The target is YckC, a putative RDD family membrane protein from Planococcus, and the sequence used may be a single domain of it: MNELTKKRLKAMLIDMAVSSAVSAALEPLVKKKVKTGFVPNVIMPSVVLWGLEAAEIGLAGQTLGQKAMGIKIVTADGGKPTTAQLLKRAMHRDSLSSMSYLKDRKSFEGNGGAVFPHDRYAGTLVKKL

The site combines loops, the edge of a helical region and a strand near the C terminus. The binder is an antibody Fv, which starts as: VH: QVQLVQSGAEVKKPGESVKVSCKASGYTFTDYTMHWVRQAPGQGLEWMGWIYPSQGVIQYNEKFKGRVTITADKSTSTAYMELSSLRSEDTAVYYCARPSEGPRYWGQGTTVTVSS VL: DIQMTQSPSSLSASVGDRVTITCKASQNIDDRLAWYQQKPGKAPKLLISSASTLQSGVPSRFSGSGSGTDFTLTISSLQPEDFATYFCQQYGGLSPTFGQGTKVEIK

The predicted pose of the binder on its target:
Amino acid sequence: MNELTKKRLKAMLIDMAVSSAVSAALEPLVKKKVKTGFVPNVIMPSVVLWGLEAAEIGLAGQTLGQKAMGIKIVTADGGKPTTAQLLKRAMHRDSLSSMSYLKDRKSFEGNGGAVFPHDRYAGTLVKKL
Amino acid sequence: QVQLVQSGAEVKKPGESVKVSCKASGYTFTDYTMHWVRQAPGQGLEWMGWIYPSQGVIQYNEKFKGRVTITADKSTSTAYMELSSLRSEDTAVYYCARPSEGPRYWGQGTTVTVSS
Amino acid sequence: DIQMTQSPSSLSASVGDRVTITCKASQNIDDRLAWYQQKPGKAPKLLISSASTLQSGVPSRFSGSGSGTDFTLTISSLQPEDFATYFCQQYGGLSPTFGQGTKVEIK
Repeated sequence: MNELTKKRLKAMLIDMAVSSAVSAALEPLVKKKVKTGFVPNVIMPSVVLWGLEAAEIGLAGQTLGQKAMGIKIVTADGGKPTTAQLLKRAMHRDSLSSMSYLKDRKSFEGNGGAVFPHDRYAGTLVKKL
Repeated sequence: QVQLVQSGAEVKKPGESVKVSCKASGYTFTDYTMHWVRQAPGQGLEWMGWIYPSQGVIQYNEKFKGRVTITADKSTSTAYMELSSLRSEDTAVYYCARPSEGPRYWGQGTTVTVSS
Repeated sequence: DIQMTQSPSSLSASVGDRVTITCKASQNIDDRLAWYQQKPGKAPKLLISSASTLQSGVPSRFSGSGSGTDFTLTISSLQPEDFATYFCQQYGGLSPTFGQGTKVEIK
């Protein structure tokens, strides 16, 4: 596993931990308004994770995990991704990209780990700072 | 103001290589990708590849993979495109372009003529 | 790669005519579409970015519309300086591609 891939994984783990804490803090409020367990236990954690990622990148250019690991998501322009690109990226990452890694690790880690399948799908890449 | 200034016209024979330069000014060179686009006489535009100079990430058009080499020199803010094993079909104007919500800033173009 | 299909490949029009040029992407590119004007011997000039955002200094007779896969460039009242070749270009992926171009000629 190359160094950029390790940084990306560590950043994702940090961001998952942050989103889990936020979800846990919000859980009592959501369960008070929604009586089924599916929304607060499945839907809300995904919405919190993707929402935090998009908001942090939109406002600060990096998630907390990305800042900690010295990485940043950019476009082929070298600029900031749109919200649509970030959502496309996140949906692909959390559904399809793990299977691509199991199939062919070297193809998954394209451009030295700068371009994963979800990056390719969304038109983004990860830059080291 | 952003400026991209390319090297001068070149005349080459089949089988030779050409290296075109693109000197950037008016912005932080390492913050943006630099694209290479060519246009054969009377034809459309064809993207060849881009480089992100800060860490040397490169994307090539598969059509040119193996014949094109894109590099950048951060100290001179200059990007390079080298095309090897030239053929008459490679006769074209070669542009560098820096995007900003699409390719916004273009070099003046470098004419490369490949003839026997 | 995302293929761009541009139509028509050429057209003849008179000054004052309304001209419409279309581009179709082989997959969804959201609004990541640019339109360029190119005159002989010159580099392309960006007219419209993000499918519909008119660039500074470009006349208001130029407009762009569409999202997803179908995009349109419209010149509401053609002027003598508008006889040129027009290209669309997608930048929604990591490998940009261009339409083949539309030559707008005087009738």

All structures and binding effects here are computed predictions, with no experimental measurement behind them. Residues are numbered sequentially along each chain; binder residues are marked VH or VL, and unmarked ones belong to the target. Each variant is compared with its parent sequence, the best design up to that point.

Is predicted binding enhanced by the VH Tyr52Met/VL Leu94Ser variant?

Result: No, it is diminished, and the starting design stays. VH Tyr52, in CDR-H2, rests against Val74 and Lys127 and hydrogen-bonds to the lysine, whereas methionine meets Leu125 instead. VL Leu94, in CDR-L3, covers Val115, Gly123 and Thr124, while the small serine only grazes Ala76 and Gly123. The pose also shifts. Lost packing is a plausible cause, but the changes cannot be judged separately.

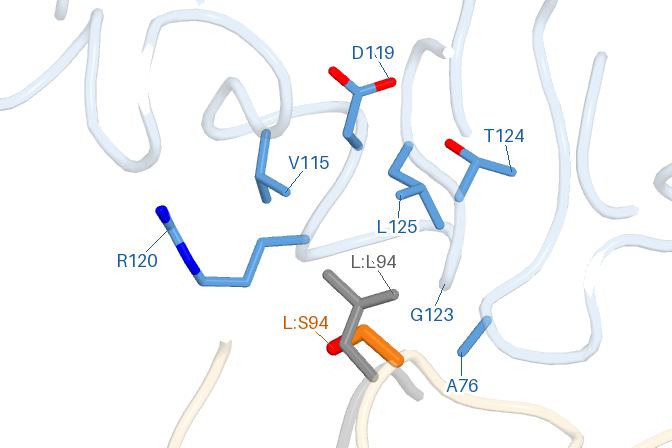
VL Leu94Ser near Val115, Gly123 and Thr124, with the old side chain gray, the new one orange and target residues blue. Here and below, any dashes link polar atoms that lie close in one sampled model; some don't hold up in repeat predictions, and the text doesn't count them.

In which direction does predicted affinity move with VH Tyr52Leu/VH Val57Tyr?

Result: Upward, and this variant becomes the parent sequence. VH Leu52 stays against Lys127 but gives up the hydrogen bond and the Val74 contact. Also in CDR-H2, VH Tyr57 keeps Asn111 and trades Leu125 for Ala114 and Val115. The backbones of VH Asp31 and VH Gly102 gain hydrogen bonds to Lys127 and Asp77, respectively, which may help outweigh the losses.

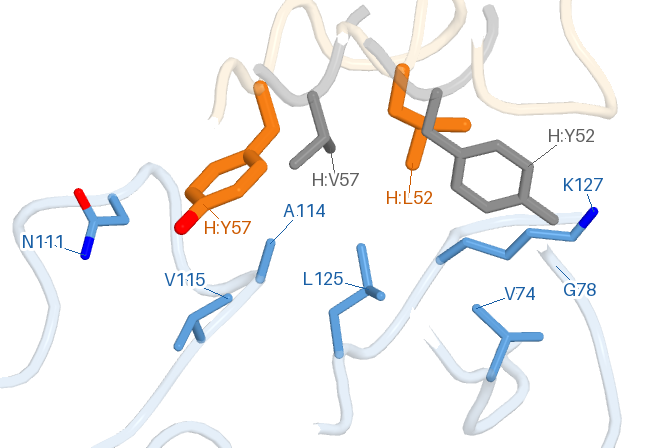
VH Tyr52Leu/VH Val57Tyr with Val74, Asn111, Ala114, Val115 and Lys127.

Could VH Thr33Ile/VH Ser100Ala/VH Glu101Tyr boost binding?

Result: No, it is predicted to reduce binding, so the parent sequence stands. In CDR-H1, VH Ile33 replaces threonine's hydrogen bond to the Ala76 backbone with nonpolar contact on Ala76 and Leu125, and VH Trp50 loses Ala76. In CDR-H3, VH Ala100 skims Asp77 as serine does, while VH Tyr101 lies against Gly79 without the former backbone bond to Asp77. The new packing may not repay the lost hydrogen bonds.

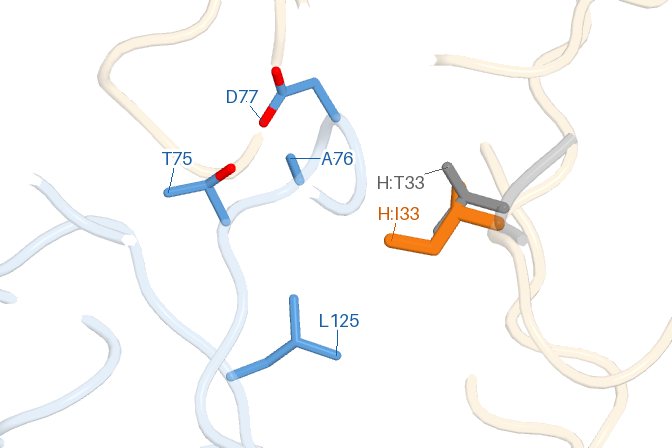
VH Thr33Ile beside Ala76, Asp77 and Leu125.

Put plainly, does VH Ile58Lys/VH Ser100Ala/VH Glu101Tyr help or harm modelled binding?

Result: It harms it and is set aside. VH Lys58, in CDR-H2, makes a backbone hydrogen bond to Asn111, where isoleucine has no lasting contact. VH Tyr101 keeps the backbone bond to Asp77, while VH Ala100 loses its faint touch there. Elsewhere, VH Gln55 loses its bond to the Val126 backbone, suggesting that a looser hold on the strand contributes.

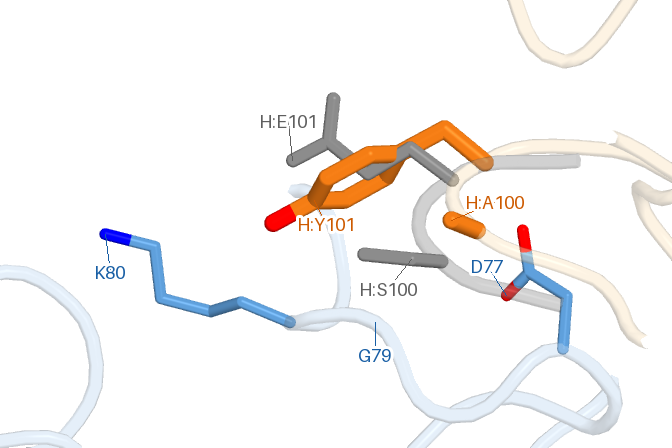
VH Ser100Ala/VH Glu101Tyr near Asp77, Gly79 and Lys80.

Would VH Tyr57Thr/VH Glu101Tyr bind more weakly than the parent sequence, or more strongly?

Result: Probably neither; the predictions are roughly equal, and the parent sequence is kept. The smaller VH Thr57 still meets Asn111 and Ala114, though not Val115. VH Tyr101 exchanges the backbone bond to Asp77 for contact with Gly79. A large ring at VH 57 seems dispensable, unless the changes offset each other.

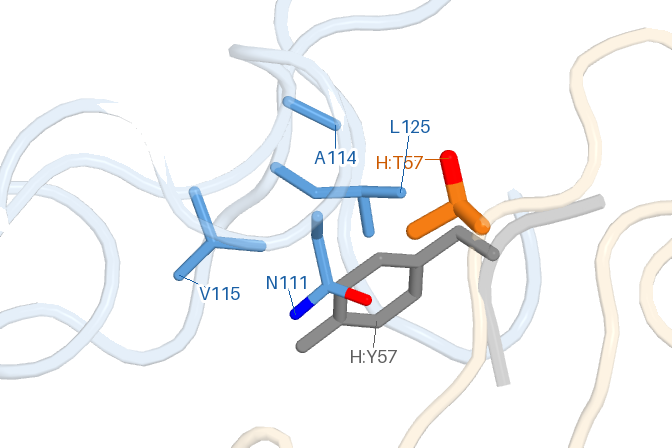
VH Tyr57Thr facing Asn111, Ala114 and Val115.

Which better describes VH Asp31Glu/VL Gly92Lys/VL Gly93Phe: a stronger predicted binder than the parent sequence, or a weaker one?

Result: A weaker one, so it is dropped. VH Glu31, in CDR-H1, preserves the backbone bond to Lys127. The two CDR-L3 glycines only brush the target, and VL Phe93 does no more than skim Gly123 despite its bulk. VL Lys92 brings a positive charge close to Lys88, making repulsion a reasonable, though unproven, explanation.

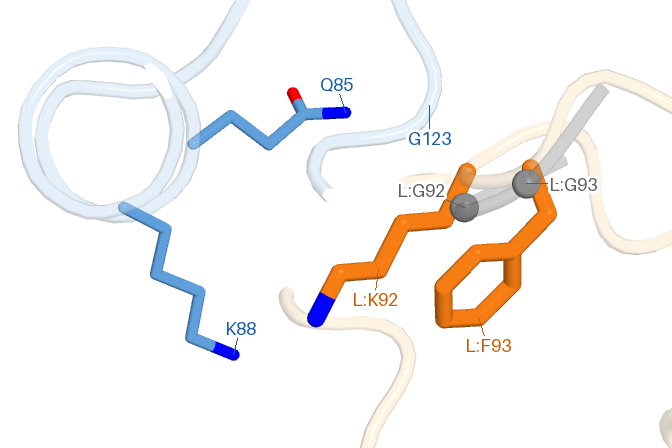
VL Gly92Lys/VL Gly93Phe with Gln85, Lys88 and Gly123.

Is computed binding enhanced by VH Tyr57Thr/VL Gly92Ile?

Result: Yes, it is enhanced, and both changes carry forward. VH Thr57 again keeps Asn111 and Ala114 while releasing Val115. Where glycine hardly reaches the target, VL Ile92 settles against the helix residue Gln85 and hydrogen-bonds to it through its own backbone. In CDR-L1, VL Asp30 gains contact with Thr82 and VL Arg32 bonds to the Lys80 backbone, while the VH Ile58 backbone bonds to Asn111. Closer engagement of VL plausibly helps, although the isoleucine is not tested alone.

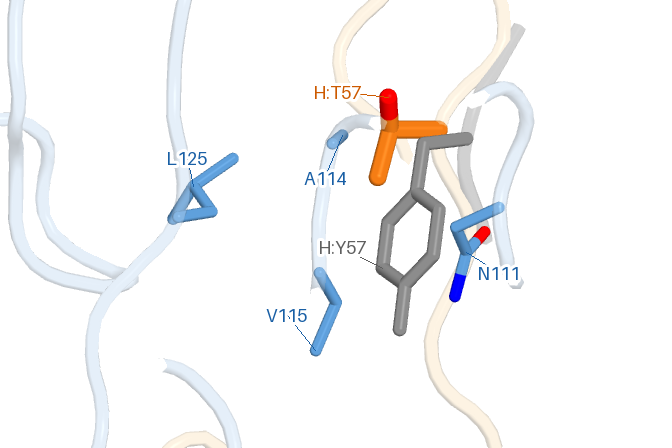
VH Tyr57Thr among Asn111, Ala114, Val115 and Leu125.

Which way does expected affinity move with VH Thr33Ile/VH Glu101Tyr/VH Pro103Leu?

Result: Upward, giving a new parent sequence. VH Ile33 swaps the hydrogen bond to Ala76 for packing against it. VH Glu101 scarcely meets Asp77 in the preceding parent, whereas VH Tyr101 makes a backbone bond to it. Neither proline nor leucine at VH 103 has a stable target contact. The first two changes also appear in an earlier losing variant, so their value seems to depend on the surrounding sequence.

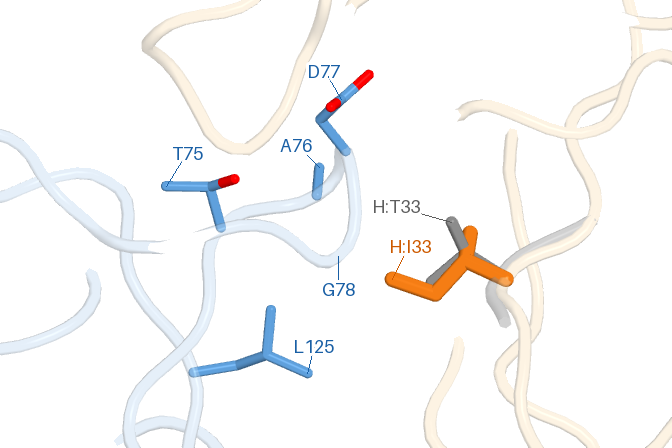
VH Thr33Ile next to Thr75, Ala76, Asp77 and Leu125.

Could VL Asp30Gln/VL Arg32Phe/VL Ile92Gln strengthen the binder's hold?

Result: No, predicted binding falls sharply, and the variant is discarded. VL Gln30 still hydrogen-bonds to Thr82 but no longer packs against it. VL Phe32 touches Thr82 and Gln85, yet its ring cannot supply arginine's hydrogen bond to the Lys80 backbone. VL Gln92 loses both the packing and the bond at Gln85. VH Gly102 also releases Asp77, so the damage may extend across both chains.

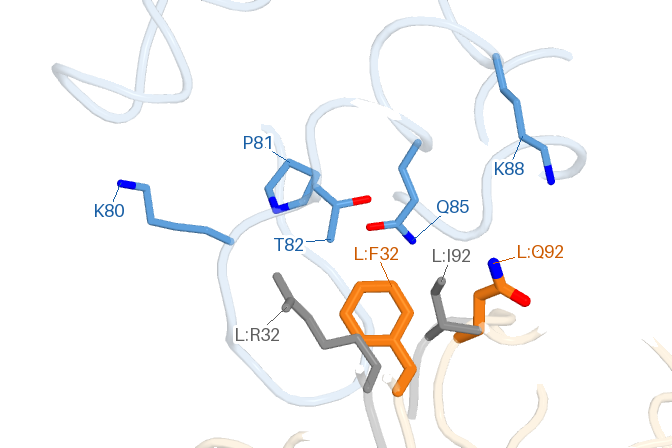
VL Arg32Phe/VL Ile92Gln near Lys80, Thr82, Gln85 and Lys88.

In plain terms, does VH Pro53Val/VH Ser54Gly/VH Ile58Lys help or harm predicted binding?

Result: It helps, and all three changes enter the parent sequence. VH 53 and VH 54 make no persistent target contact before or after, and VH Lys58 merely grazes Asn111, losing isoleucine's backbone bond. The contacts do not explain this gain; altered shape or flexibility in CDR-H2 is one possibility.

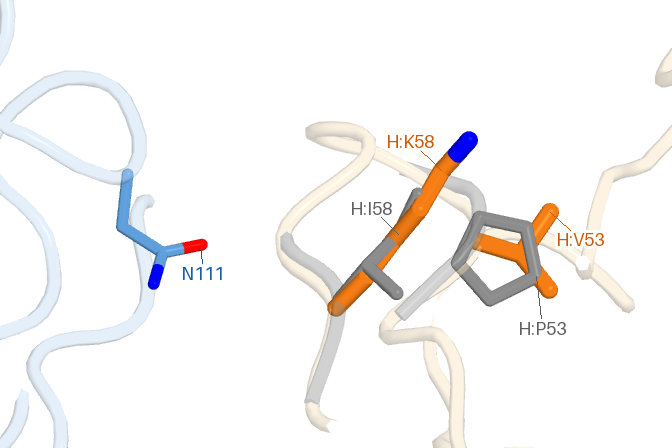
VH Pro53Val/VH Ile58Lys shown with Asn111.

Would VH Gln55Asp/VL Gly93Thr be expected to bind more weakly or more strongly?

Result: Far more weakly, most likely, so the parent sequence remains. VH Gln55 hydrogen-bonds to the backbones of Val126 and Lys128. Aspartate, shorter and without an amide hydrogen to donate from its side chain, rests against Leu4 instead. VL Thr93 skims Ala76 and Gly123 just as glycine does. VH Trp50 also loses Ala76 and Leu125, which probably compounds the loss of the strand bonds.

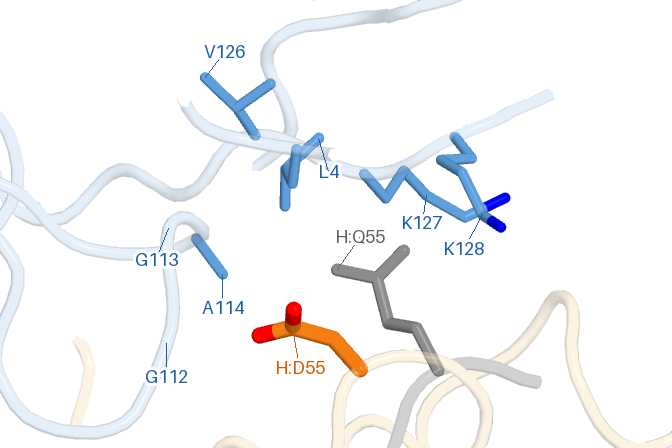
VH Gln55Asp with Leu4, Val126, Lys127 and Lys128.

Is VH Thr57Arg/VH Gly102Ser/VL Asp30Tyr better described as a stronger or a weaker binder than the parent sequence?

Result: A much weaker one by prediction, and it is not kept. In the parent, VH Thr57 lies against Asn111 and Ala114, the VH Gly102 backbone bonds to Asp77, and VL Asp30 holds Thr82. The variant cannot be placed reliably on the target, so its contacts are unknown and no single change can be blamed.

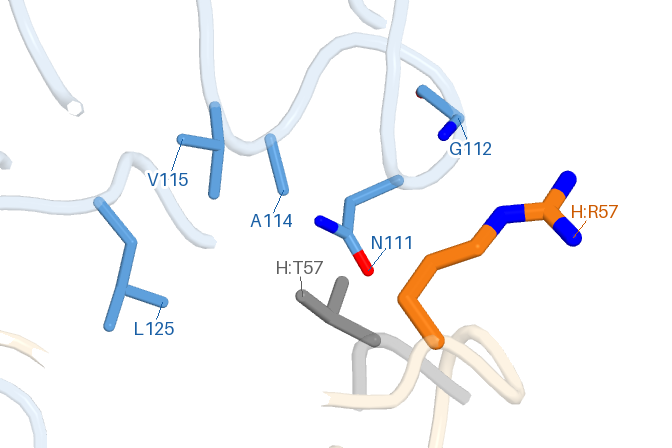
VH Thr57Arg shown with Asn111, Ala114 and Val115.

Does VH Asp31Pro/VH Thr57Asp/VH Ser100Pro enhance modelled binding?

Result: No, it diminishes it, leaving the parent sequence in place. VH Pro31 retains the backbone bond to Lys127, and VH Pro100, like serine, stays at the fringe of Asp77. VH Asp57 leaves Asn111, touches Gly112 and Ala114, and bonds to the Ala114 backbone. These contacts do not clearly explain the decline; proline strain or the cost of partly burying a charge might.

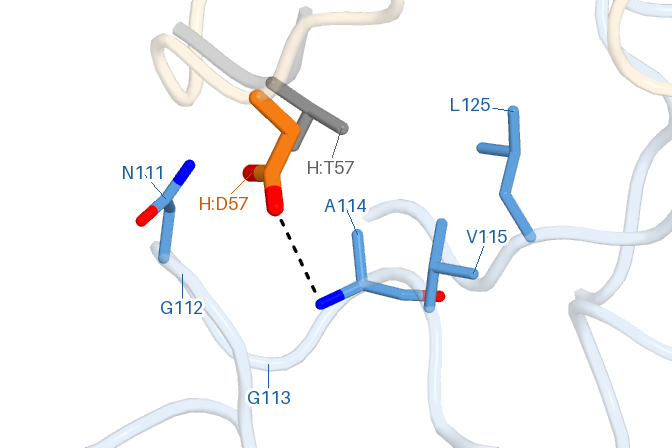
VH Thr57Asp beside Asn111, Gly112 and Ala114.

Where does predicted affinity go with VH Pro99Ser/VH Gly102Ala?

Result: Steeply downward, and neither change is adopted. VH Ser99 keeps proline's contact with Asp77 and adds a hydrogen bond to that residue's backbone. However, VH Ala102 and its neighbor VH Tyr101 both lose their backbone bonds to Asp77. Rigid proline and flexible glycine may together allow the CDR-H3 shape those bonds require.

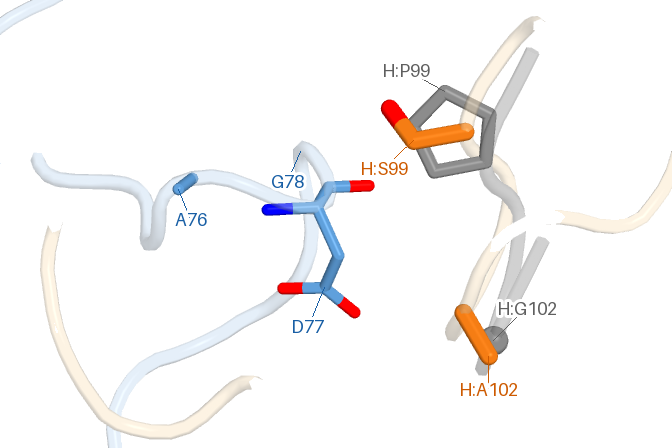
VH Pro99Ser/VH Gly102Ala with Ala76, Asp77 and Gly78.

The best design overall comes from the VH Pro53Val/VH Ser54Gly/VH Ile58Lys variant. Relative to the start, it carries Thr33Ile/Tyr52Leu/Pro53Val/Ser54Gly/Val57Thr/Ile58Lys/Glu101Tyr/Pro103Leu in VH and Gly92Ile in VL. It is predicted to bind far better, with a confidently modelled interface.

Its sequence is: VH: QVQLVQSGAEVKKPGESVKVSCKASGYTFTDYIMHWVRQAPGQGLEWMGWILVGQGTKQYNEKFKGRVTITADKSTSTAYMELSSLRSEDTAVYYCARPSYGLRYWGQGTTVTVSS VL: DIQMTQSPSSLSASVGDRVTITCKASQNIDDRLAWYQQKPGKAPKLLISSASTLQSGVPSRFSGSGSGTDFTLTISSLQPEDFATYFCQQYIGLSPTFGQGTKVEIK

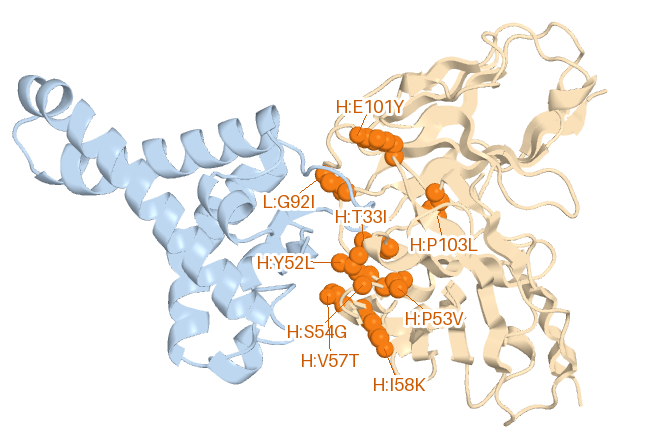
The whole final complex, with the target pale blue, the binder pale orange and side chains that differ from the start as orange spheres.

For this target, the predictions favor a binder that holds the Ala76 and Asp77 loop with nonpolar packing and backbone hydrogen bonds. VH Ile33 and VH Trp50 cover Ala76 while VH His35 bonds to its backbone. VH Pro99 and VL Tyr91 lie against Asp77, which bonds to the backbones of VH Tyr101 and VH Gly102. Along the strand, the favored arrangement has glutamine's long amide at VH 55, with leucine at VH 52 and the VH 31 backbone meeting Lys127. A neutral threonine or tyrosine at VH 57 suits Asn111 and Ala114.

In VL, the predictions favor hydrogen-bonding side chains, aspartate at 30 and arginine at 32, near Thr82 and Lys80, and aliphatic ones at 92 and 94, against Gln85 and the Gly123 loop. They disfavor variants that put a positive charge near Lys88, charge VH 57, shorten VH 55 or VL 94, or replace VH Pro99 and VH Gly102. Because every variant combines changes, each of these preferences is an inference.